# Substitutions in a minibinder against a Flavobacterium cyclic nucleotide-binding protein

The target is a cyclic nucleotide-binding protein from Flavobacterium: MFDKIIAHVKRFVPLSPKEEEILCSYLKIEEYAKKKHLLEEGEMCTGKYFVNSGVVRMYTLNEKGVEQVIHFAIEGWWITDYFTFNTNMPAKCGIQAVEPTQIIVIDAAEQEELLKELPQMERYFRLVLEKAYAASLMRTHYMFNFSAEERYRHFSEHYPEFVQRVPQYLVASYLGFTPEFLSMLRAKKG

The starting minibinder, our first parent sequence, is: YDPALKAYLGSRAGKQYQIRVLKRALAEHIDMHERNNEPYDPHDAAWKSQLEFFIRDLQRRLAAL

Folding the sequences together gives this model.
Amino acid sequence: MFDKIIAHVKRFVPLSPKEEEILCSYLKIEEYAKKKHLLEEGEMCTGKYFVNSGVVRMYTLNEKGVEQVIHFAIEGWWITDYFTFNTNMPAKCGIQAVEPTQIIVIDAAEQEELLKELPQMERYFRLVLEKAYAASLMRTHYMFNFSAEERYRHFSEHYPEFVQRVPQYLVASYLGFTPEFLSMLRAKKG
Amino acid sequence: YDPALKAYLGSRAGKQYQIRVLKRALAEHIDMHERNNEPYDPHDAAWKSQLEFFIRDLQRRLAAL
């Protein structure tokens, strides 16, 4: 049940069997059907989400009310609204299952006690957050410096299974172009 | 995206900042795996490969300024 998250944590920091049991006492597992929201914009973001199985997307609404995908998360990744997490502010984004998804949740309210009991988890979350921030900078670099064709090529070369797994209109939103344009790019590639 | 943020990230200082952040993340990732003697999983390998590419691309763009 928690084997994947325990293995993921242990790649970053040591955990004894007793410490594994302590960590699991802070974990909740939740099931989300396709299109079900983990978090809607305007709701209070009360937790961090680890993707145990499935795929989620994070999106914002632009000035015209159109959804703009800003992140995806797949197995082994954490996702939350980092702008508002632990700030008592309403969420700035939506988080939604793209397919049937199992999520492991750490409640924000319990995180400080978890960190007191397992101080090494501070290092774990810092390293995970630095990894996530680096990924966010990489996406910003794509958007500012790469053409649509270059963005598609580089993304599909690094994440071919993800491109095949996720509905094309969501990939198009993530890469900053229309579904019609993405179809044209895919036909061009073959 | 915010025009001020785009202008900063496109500047010499902004590119240097991005390179510094990405290099730190890469170095910590490598140190973590070497210290723990843990094998990379496929998603870490893809993330690392992309990170190395973007550091090099940012360095190339910085040199062109």
């Amino acid at each position: 049940m928690f084997d994947k998250i325990i293995a993921h944590v242990k790649r970053f920091v040591p955990l004894s069997p007793k410490e594994e049991e302590i960590l699991c006492s802070y974990l909740k597992i939740e099931e989300y059907a396709k299109k079900k929201h983990l978090l809607e914009e305007g709701e209070m973001c009360t937790g961090k989400y680890f993707v145990n199985s499935g795929v989620v997307r994070m999106y914002t609404l632009n000035e015209k009310g159109v959804e703009q995908v800003i992140h995806f998360a797949i197995e082994g990744w954490w996702i939350t609204d980092y702008f508002t997490f632990n700030t008592n502010m309403p969420a700035k984004c939506g988080i939604q299952a793209v397919e049937p998804t199992q999520i492991i949740v750490i409640d924000a309210a319990e995180q400080e006690e978890l960190l007191k009991e397992l101080p090494q988890m501070e290092r774990y979350f810092r390293l995970v957050l630095e990894k996530a921030y680096a990924a966010s900078l990489m996406r910003t670099h794509y958007m500012f410096n790469f053409s649509a064709e270059e963005r598609y090529r580089h993304f599909s070369e690094h994440y071919p299974e993800f491109v095949q797994r996720v509905p094309q209109y969501l990939v198009a939103s993530y890469l900053g172009f229309t579904p019609e344009f993405l179809s044209m790019l895919r036909a061009k590639k073959g | 995206y915010d025009p001020a943020l785009k202008a900063y990230l496109g500047s010499r200082a902004g590119k240097q900042y991005q390179i510094r952040v990405l290099k730190r993340a890469l170095a910590e990732h490598i140190d973590m795996h070497e210290r723990n003697n843990e094998p990379y999983d496929p998603h870490d390998a893809a993330w690392k490969s992309q990170l190395e590419f973007f550091i090099r691309d940012l360095q190339r763009r910085l040199a062109a300024l």

Every structure and outcome here is computed, and none is measured in an experiment.

## K6L and F54W

Do K6L and F54W make the binder less effective? Yes, it is predicted to be far less effective. In the parent, K6 on helix 1 rests against the target's F144, while F54 on helix 3 sits among target residues M138, H141, Y142 and F146. The variant cannot be placed reliably on the target. Tryptophan may be too bulky, but either substitution could be responsible.

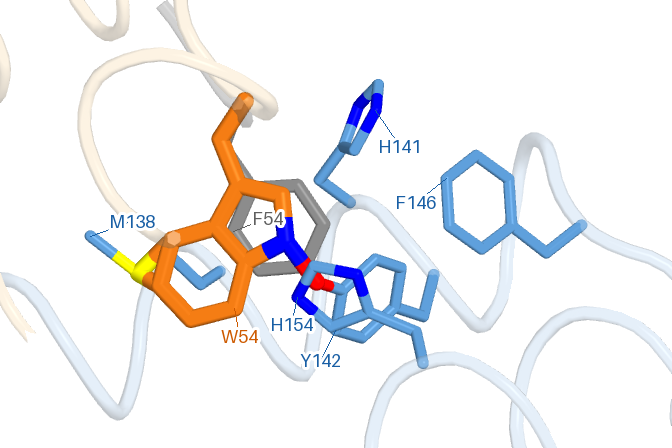
F54W beside target residues M138, H141, Y142 and F146, with the old side chain gray, the new one orange and the target's residues blue. The close-ups each come from a single predicted structure, whose polar contacts are dashed; the description keeps to bonds found in a majority of the models.

## Q50N and F53T

Do Q50N and F53T improve binding? No, predicted binding is much worse. On the binder's helix 3, Q50 hydrogen-bonds to the target's Y142 and Y159, and F53 lies against its F146 and H154. Asparagine shortens the amide's reach and threonine removes an aromatic ring. Either could explain why no dependable complex emerges.

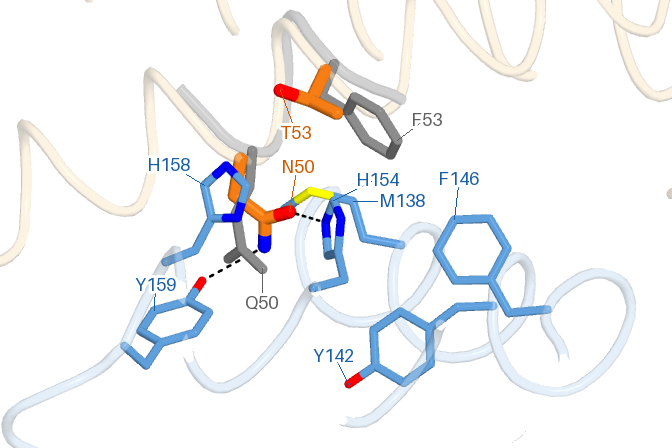
Q50N and F53T with target residues Y142, F146, H154 and Y159.

## F53T

Does the binder attach better with F53T alone? No, it is expected to attach far less well. Even with Q50 intact, the binder's position becomes uncertain. A small, polar threonine probably cannot cover the target's F146 and H154 as a phenyl ring does.

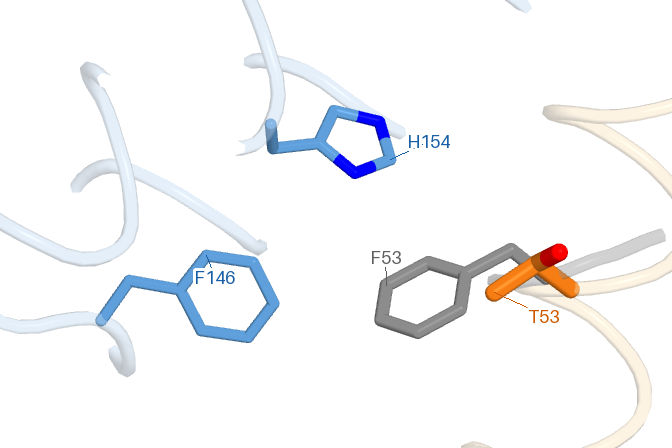
F53T beside the target's F146 and H154.

## N36G

Would the N36G variant bind less well than the parent sequence? Yes, far less well in the prediction, with no settled binding position. The binder's N36 ends helix 2 and hydrogen-bonds to the backbone of the target's F12. Glycine removes that side chain and also makes the backbone more flexible, so a loosened helix end may matter more than the bond itself.

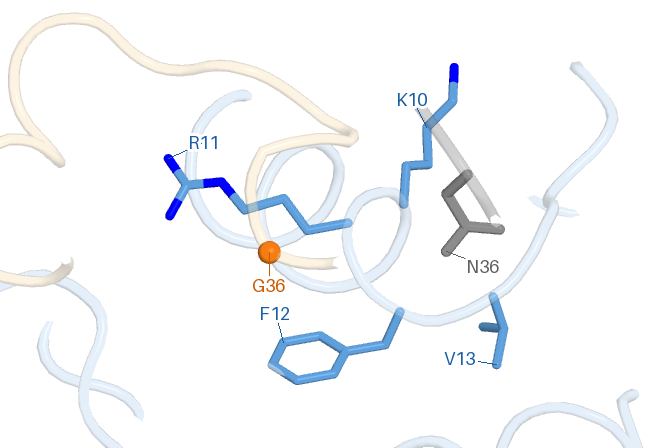
N36G, overlaid on the parent's pose, near target residues K10, R11, F12 and V13.

## F54W and R61M

Is the variant with F54W and R61M a stronger or a weaker candidate? Much weaker, the prediction suggests. The parent's R61, late in helix 3, touches the target's N145 and hydrogen-bonds to its backbone, a bond methionine's side chain cannot donate. Both variants containing F54W lack a reliable fit, which casts suspicion on tryptophan, although neither tests it alone.

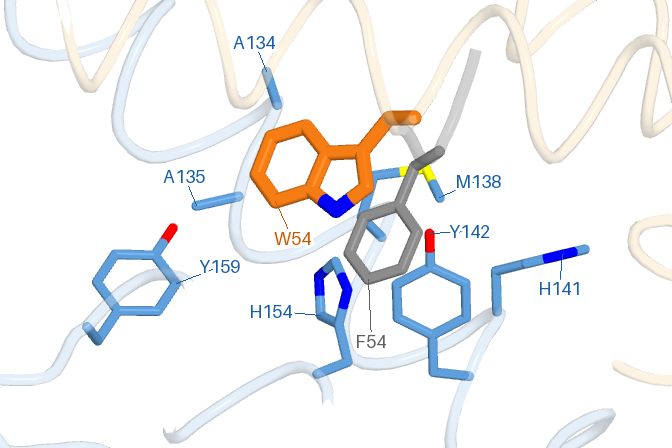
F54W among target residues including M138, H141, Y142 and H154.

## Q50Y

Would Q50Y be a gain or a loss for binding? A large predicted loss. Besides making its hydrogen bonds, the binder's Q50 fits against the target's M138, H158 and Y159. A rigid tyrosine ring plausibly crowds this space and cannot reproduce the amide's bonding geometry, though the variant's placement is too uncertain to show a specific clash.

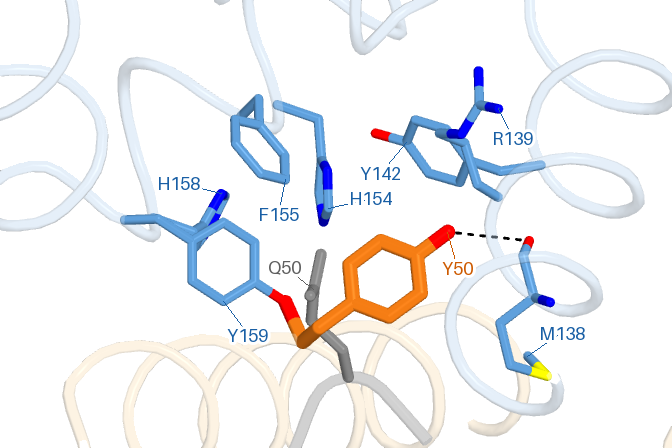
Q50Y with target residues M138, Y142, H158 and Y159.

## Y1L and L58Y

Do Y1L and L58Y render the binder less effective? Yes, computed binding falls sharply, leaving no clear docking arrangement. The parent's N-terminal Y1 hydrogen-bonds to the target's R139 and leans on its M143 and F144, while L58 on helix 3 meets the target's H141. One site loses a ring and the other gains one, and their effects cannot be separated.

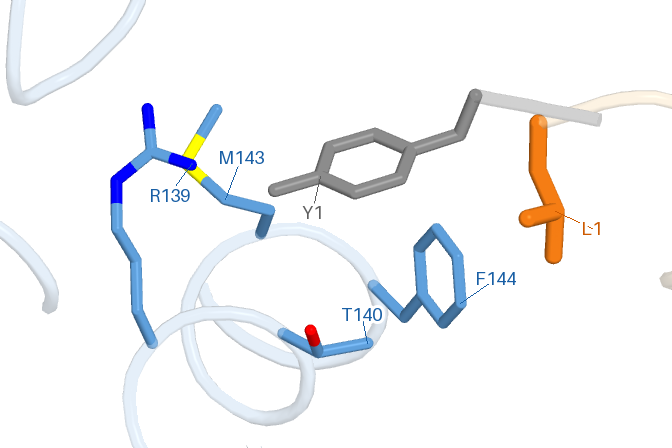
Y1L, superimposed on the parent's pose, near target residues R139, M143 and F144.

## F53L

Does F53L make the binder bind better? No, it is predicted to bind much worse, and it finds no convincing position. Leucine keeps this binder site hydrophobic but lacks the flat face that phenylalanine offers the target's F146 and H154. Together with F53T, this suggests that the ring's size and shape matter.

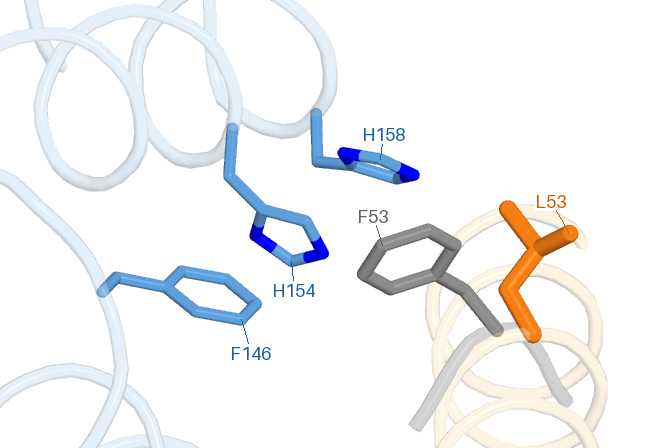
F53L beside the target's F146, H154 and H158.

## K6T

After K6T, does the binder attach better than before? No, modelled attachment is far poorer, with no trustworthy orientation. The binder's K6 probably uses the long hydrocarbon part of its side chain to reach the target's F144. Threonine is shorter and, being branched near the backbone, less suited to a helix. Either property could contribute.

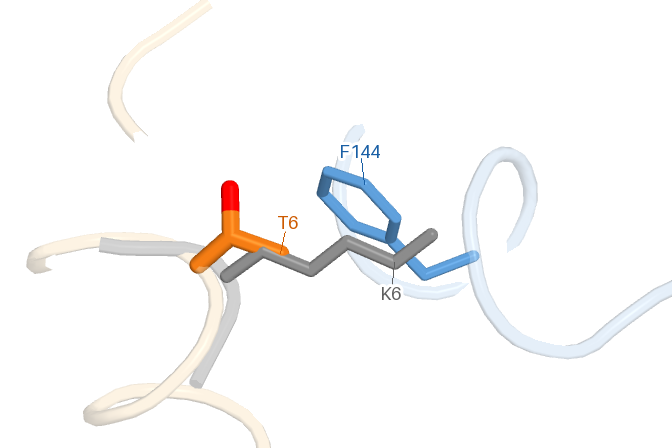
K6T next to the target's F144.

## M32I

Would the M32I variant bind less well than the parent sequence? No, it is expected to bind about as well. On helix 2, isoleucine touches the target's F12 and L127 just as methionine does, so either hydrophobic side chain seems adequate. Elsewhere, the binder's S49 gains a hydrogen bond to the target's H158, while its N36 loses the bond to the target's F12 backbone. The substitution is not carried forward.

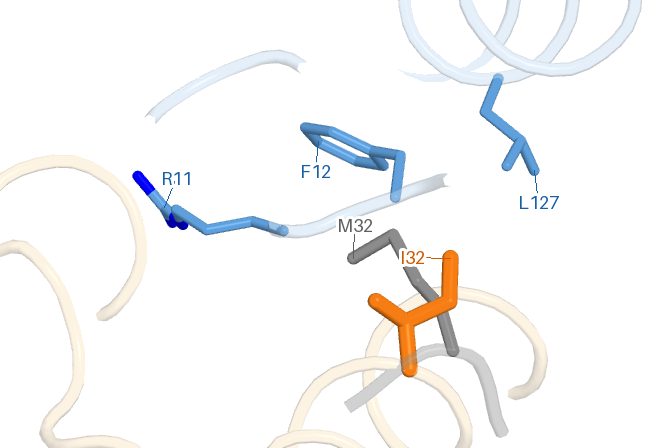
M32I with target residues R11, F12 and L127.

## L51F and F53Q

Do L51F and F53Q make a stronger or a weaker candidate? A far weaker one by prediction, without a well-defined complex. The binder's L51 on helix 3 contacts the target's M138, where phenylalanine would need more room. Glutamine removes the ring facing the target's F146 and H154. That echoes the other losses at position 53, though L51F may share the blame.

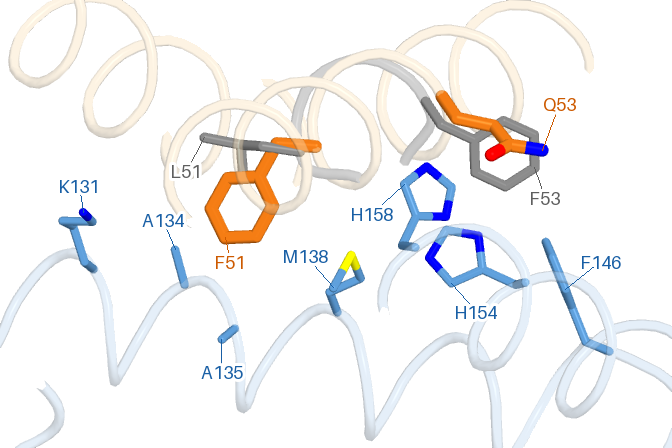
L51F and F53Q near target residues including M138, F146 and H154.

## H43D and F54V

Would H43D with F54V be a gain or a loss? A large computed loss, with the binder's placement unresolved. The parent's H43, early in helix 3, makes no consistent target contact, but aspartate adds negative charge near the binder's own D41 and D44. Valine offers less surface than F54 to the target patch around M138 and Y142. This pair does not reveal which change does the damage.

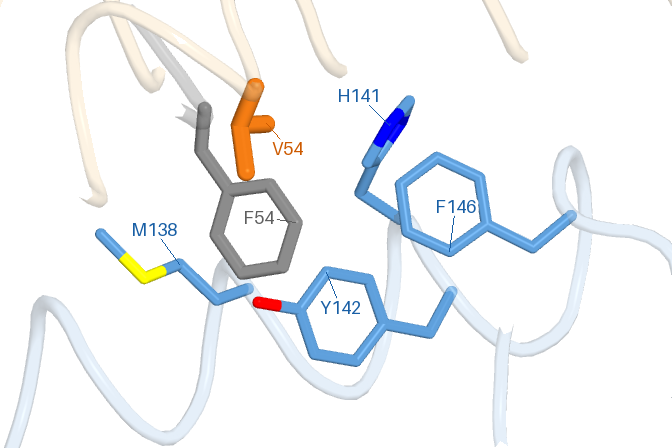
F54V facing target residues M138, H141, Y142 and F146.

## V21M and A46T

Do V21M and A46T leave the binder less effective? Yes, far less effective in the modelling, which yields no reliable arrangement. V21 on binder helix 2 nestles against the target's Y133 and L137, and A46 on helix 3 touches the target's Y159. Both substitutions enlarge small contact residues, so crowding at either site is plausible.

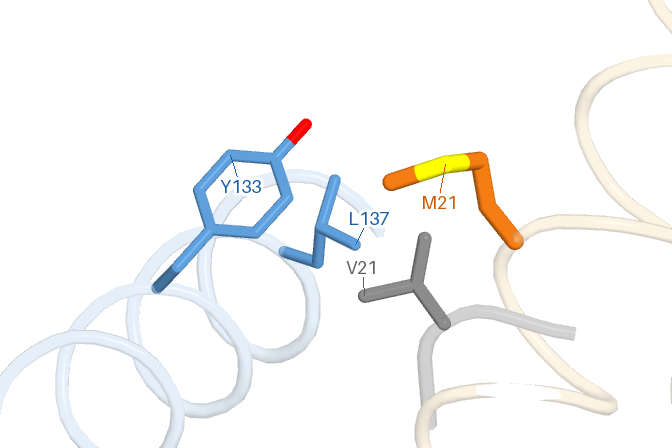
V21M, laid over the parent's pose, beside the target's Y133 and L137.

## F54T

Does F54T improve binding? No, predicted binding drops steeply, and the binder has no clear seat on the target. Threonine removes the ring that contacts the target's M138, H141, Y142 and F146 and brings a hydroxyl to this largely nonpolar patch. The added polarity may be costly, perhaps compounded by reduced packing in this parent.

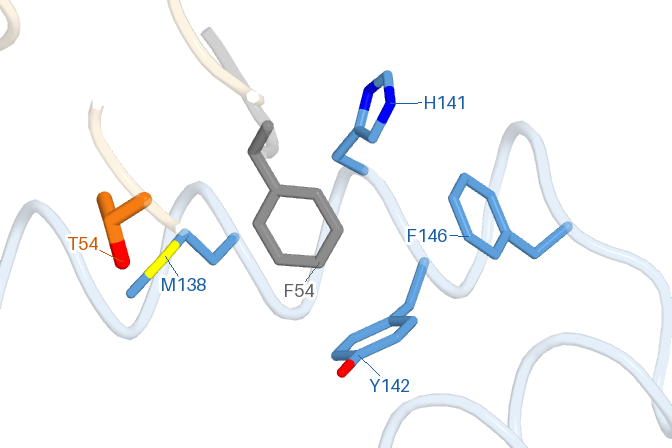
F54T, overlaid on the parent's pose, with target residues M138, H141, Y142 and F146.

## Y1F and K6R

With Y1F and K6R, does the binder attach better? No, it is predicted to attach about as before. The binder's F1 still lies against the target's M143 and F144 but loses the hydrogen bond to R139, suggesting that tyrosine's hydroxyl is dispensable. Arginine, long like lysine, preserves position 6's contact with the target's F144. The starting design remains the parent sequence.

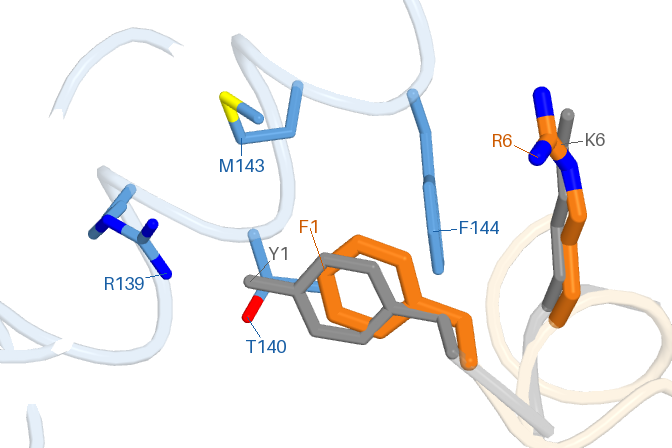
Y1F and K6R near target residues R139, M143 and F144.

## H43R

Would the H43R variant bind less well than the parent sequence? No, it is predicted to bind far better. Where histidine has no steady partner, arginine hydrogen-bonds to the backbone of E75 in a target loop. Its length and hydrogen-donating tip appear to give helix 3 an extra anchor.

Other contacts shift too. The binder's Y17, L22 and W47 gain packing against the target's Y133, M138 and A134, respectively. Meanwhile, binder L22 stops touching target L137, binder D41 no longer packs against target R11, and binder N36 loses its bond to the target's F12 backbone. This variant becomes the parent sequence.

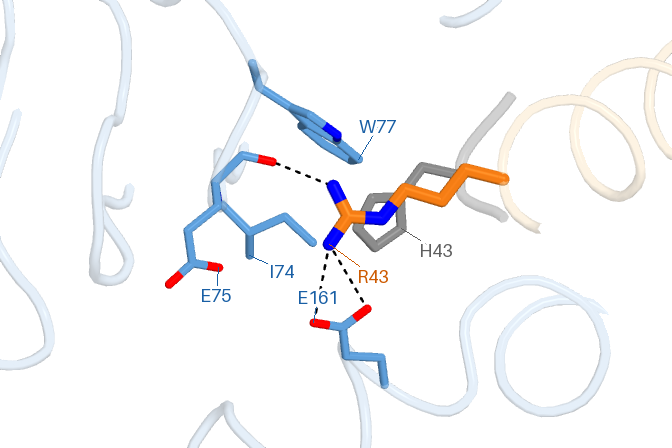
H43R with target residues I74, E75, W77 and E161.

## E28N and F54V

Does adding E28N and F54V to the H43R parent give a stronger or a weaker candidate? Stronger, according to the prediction, and both substitutions are kept. On binder helix 2, E28 touches the target's L127 but sits near the negatively charged E130. Neutral asparagine gives up that packing and hydrogen-bonds to the target's E130, plausibly turning repulsion into attraction.

The binder's V54 keeps contact with the target's M138, H141 and Y142 but no longer reaches F146 or H154. Elsewhere, binder H33 gains a hydrogen bond to target R11, and binder R43 and F53 gain packing against target I74 and Y142, respectively. Neither substitution can take sole credit. Since F54V also appears in a large loss alongside H43D, either aspartate drives that loss or valine's effect depends on the surrounding sequence.

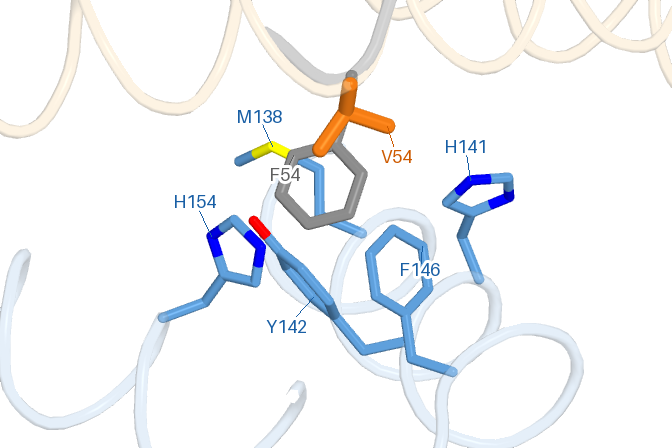
F54V among target residues M138, H141, Y142, F146 and H154.

## The resulting design

The best design overall carries E28N, H43R and F54V. It is predicted to bind far better than the starting design, with a confidently modelled interface.

Its sequence is: YDPALKAYLGSRAGKQYQIRVLKRALANHIDMHERNNEPYDPRDAAWKSQLEFVIRDLQRRLAAL

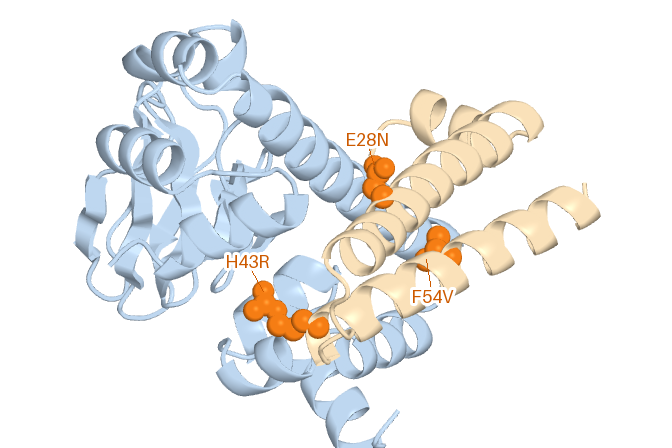
The whole final complex, with the target pale blue, the binder pale orange and the side chains changed by E28N, H43R and F54V as orange spheres.

## What this target wants from a binder

The predictions favor a largely hydrophobic helix 3 face, built from binder W47, L51, F53, V54 and L58, against the target surface around M138, H141, Y142 and F146. Position 53 does best as phenylalanine, and position 50 as a glutamine that bonds to the target's Y159. Position 54 appears to want a nonpolar side chain, either phenylalanine or, in the company of N28 and R43, valine.

Around that core, they favor arginine at binder position 43 to reach the target's E75 backbone and, less certainly, a neutral amide at 28 opposite the target's E130. Methionine or isoleucine serves at 32 against the target's F12, while an aromatic residue at 1 and a long side chain at 6 cover the target's F144.

The clearest substitutions to avoid are K6T, N36G, Q50Y, F53T, F53L and F54T, each a large predicted loss on its own in the starting design. Tryptophan at 54 and aspartate at 43 also look risky, although the evidence against them comes only from paired substitutions.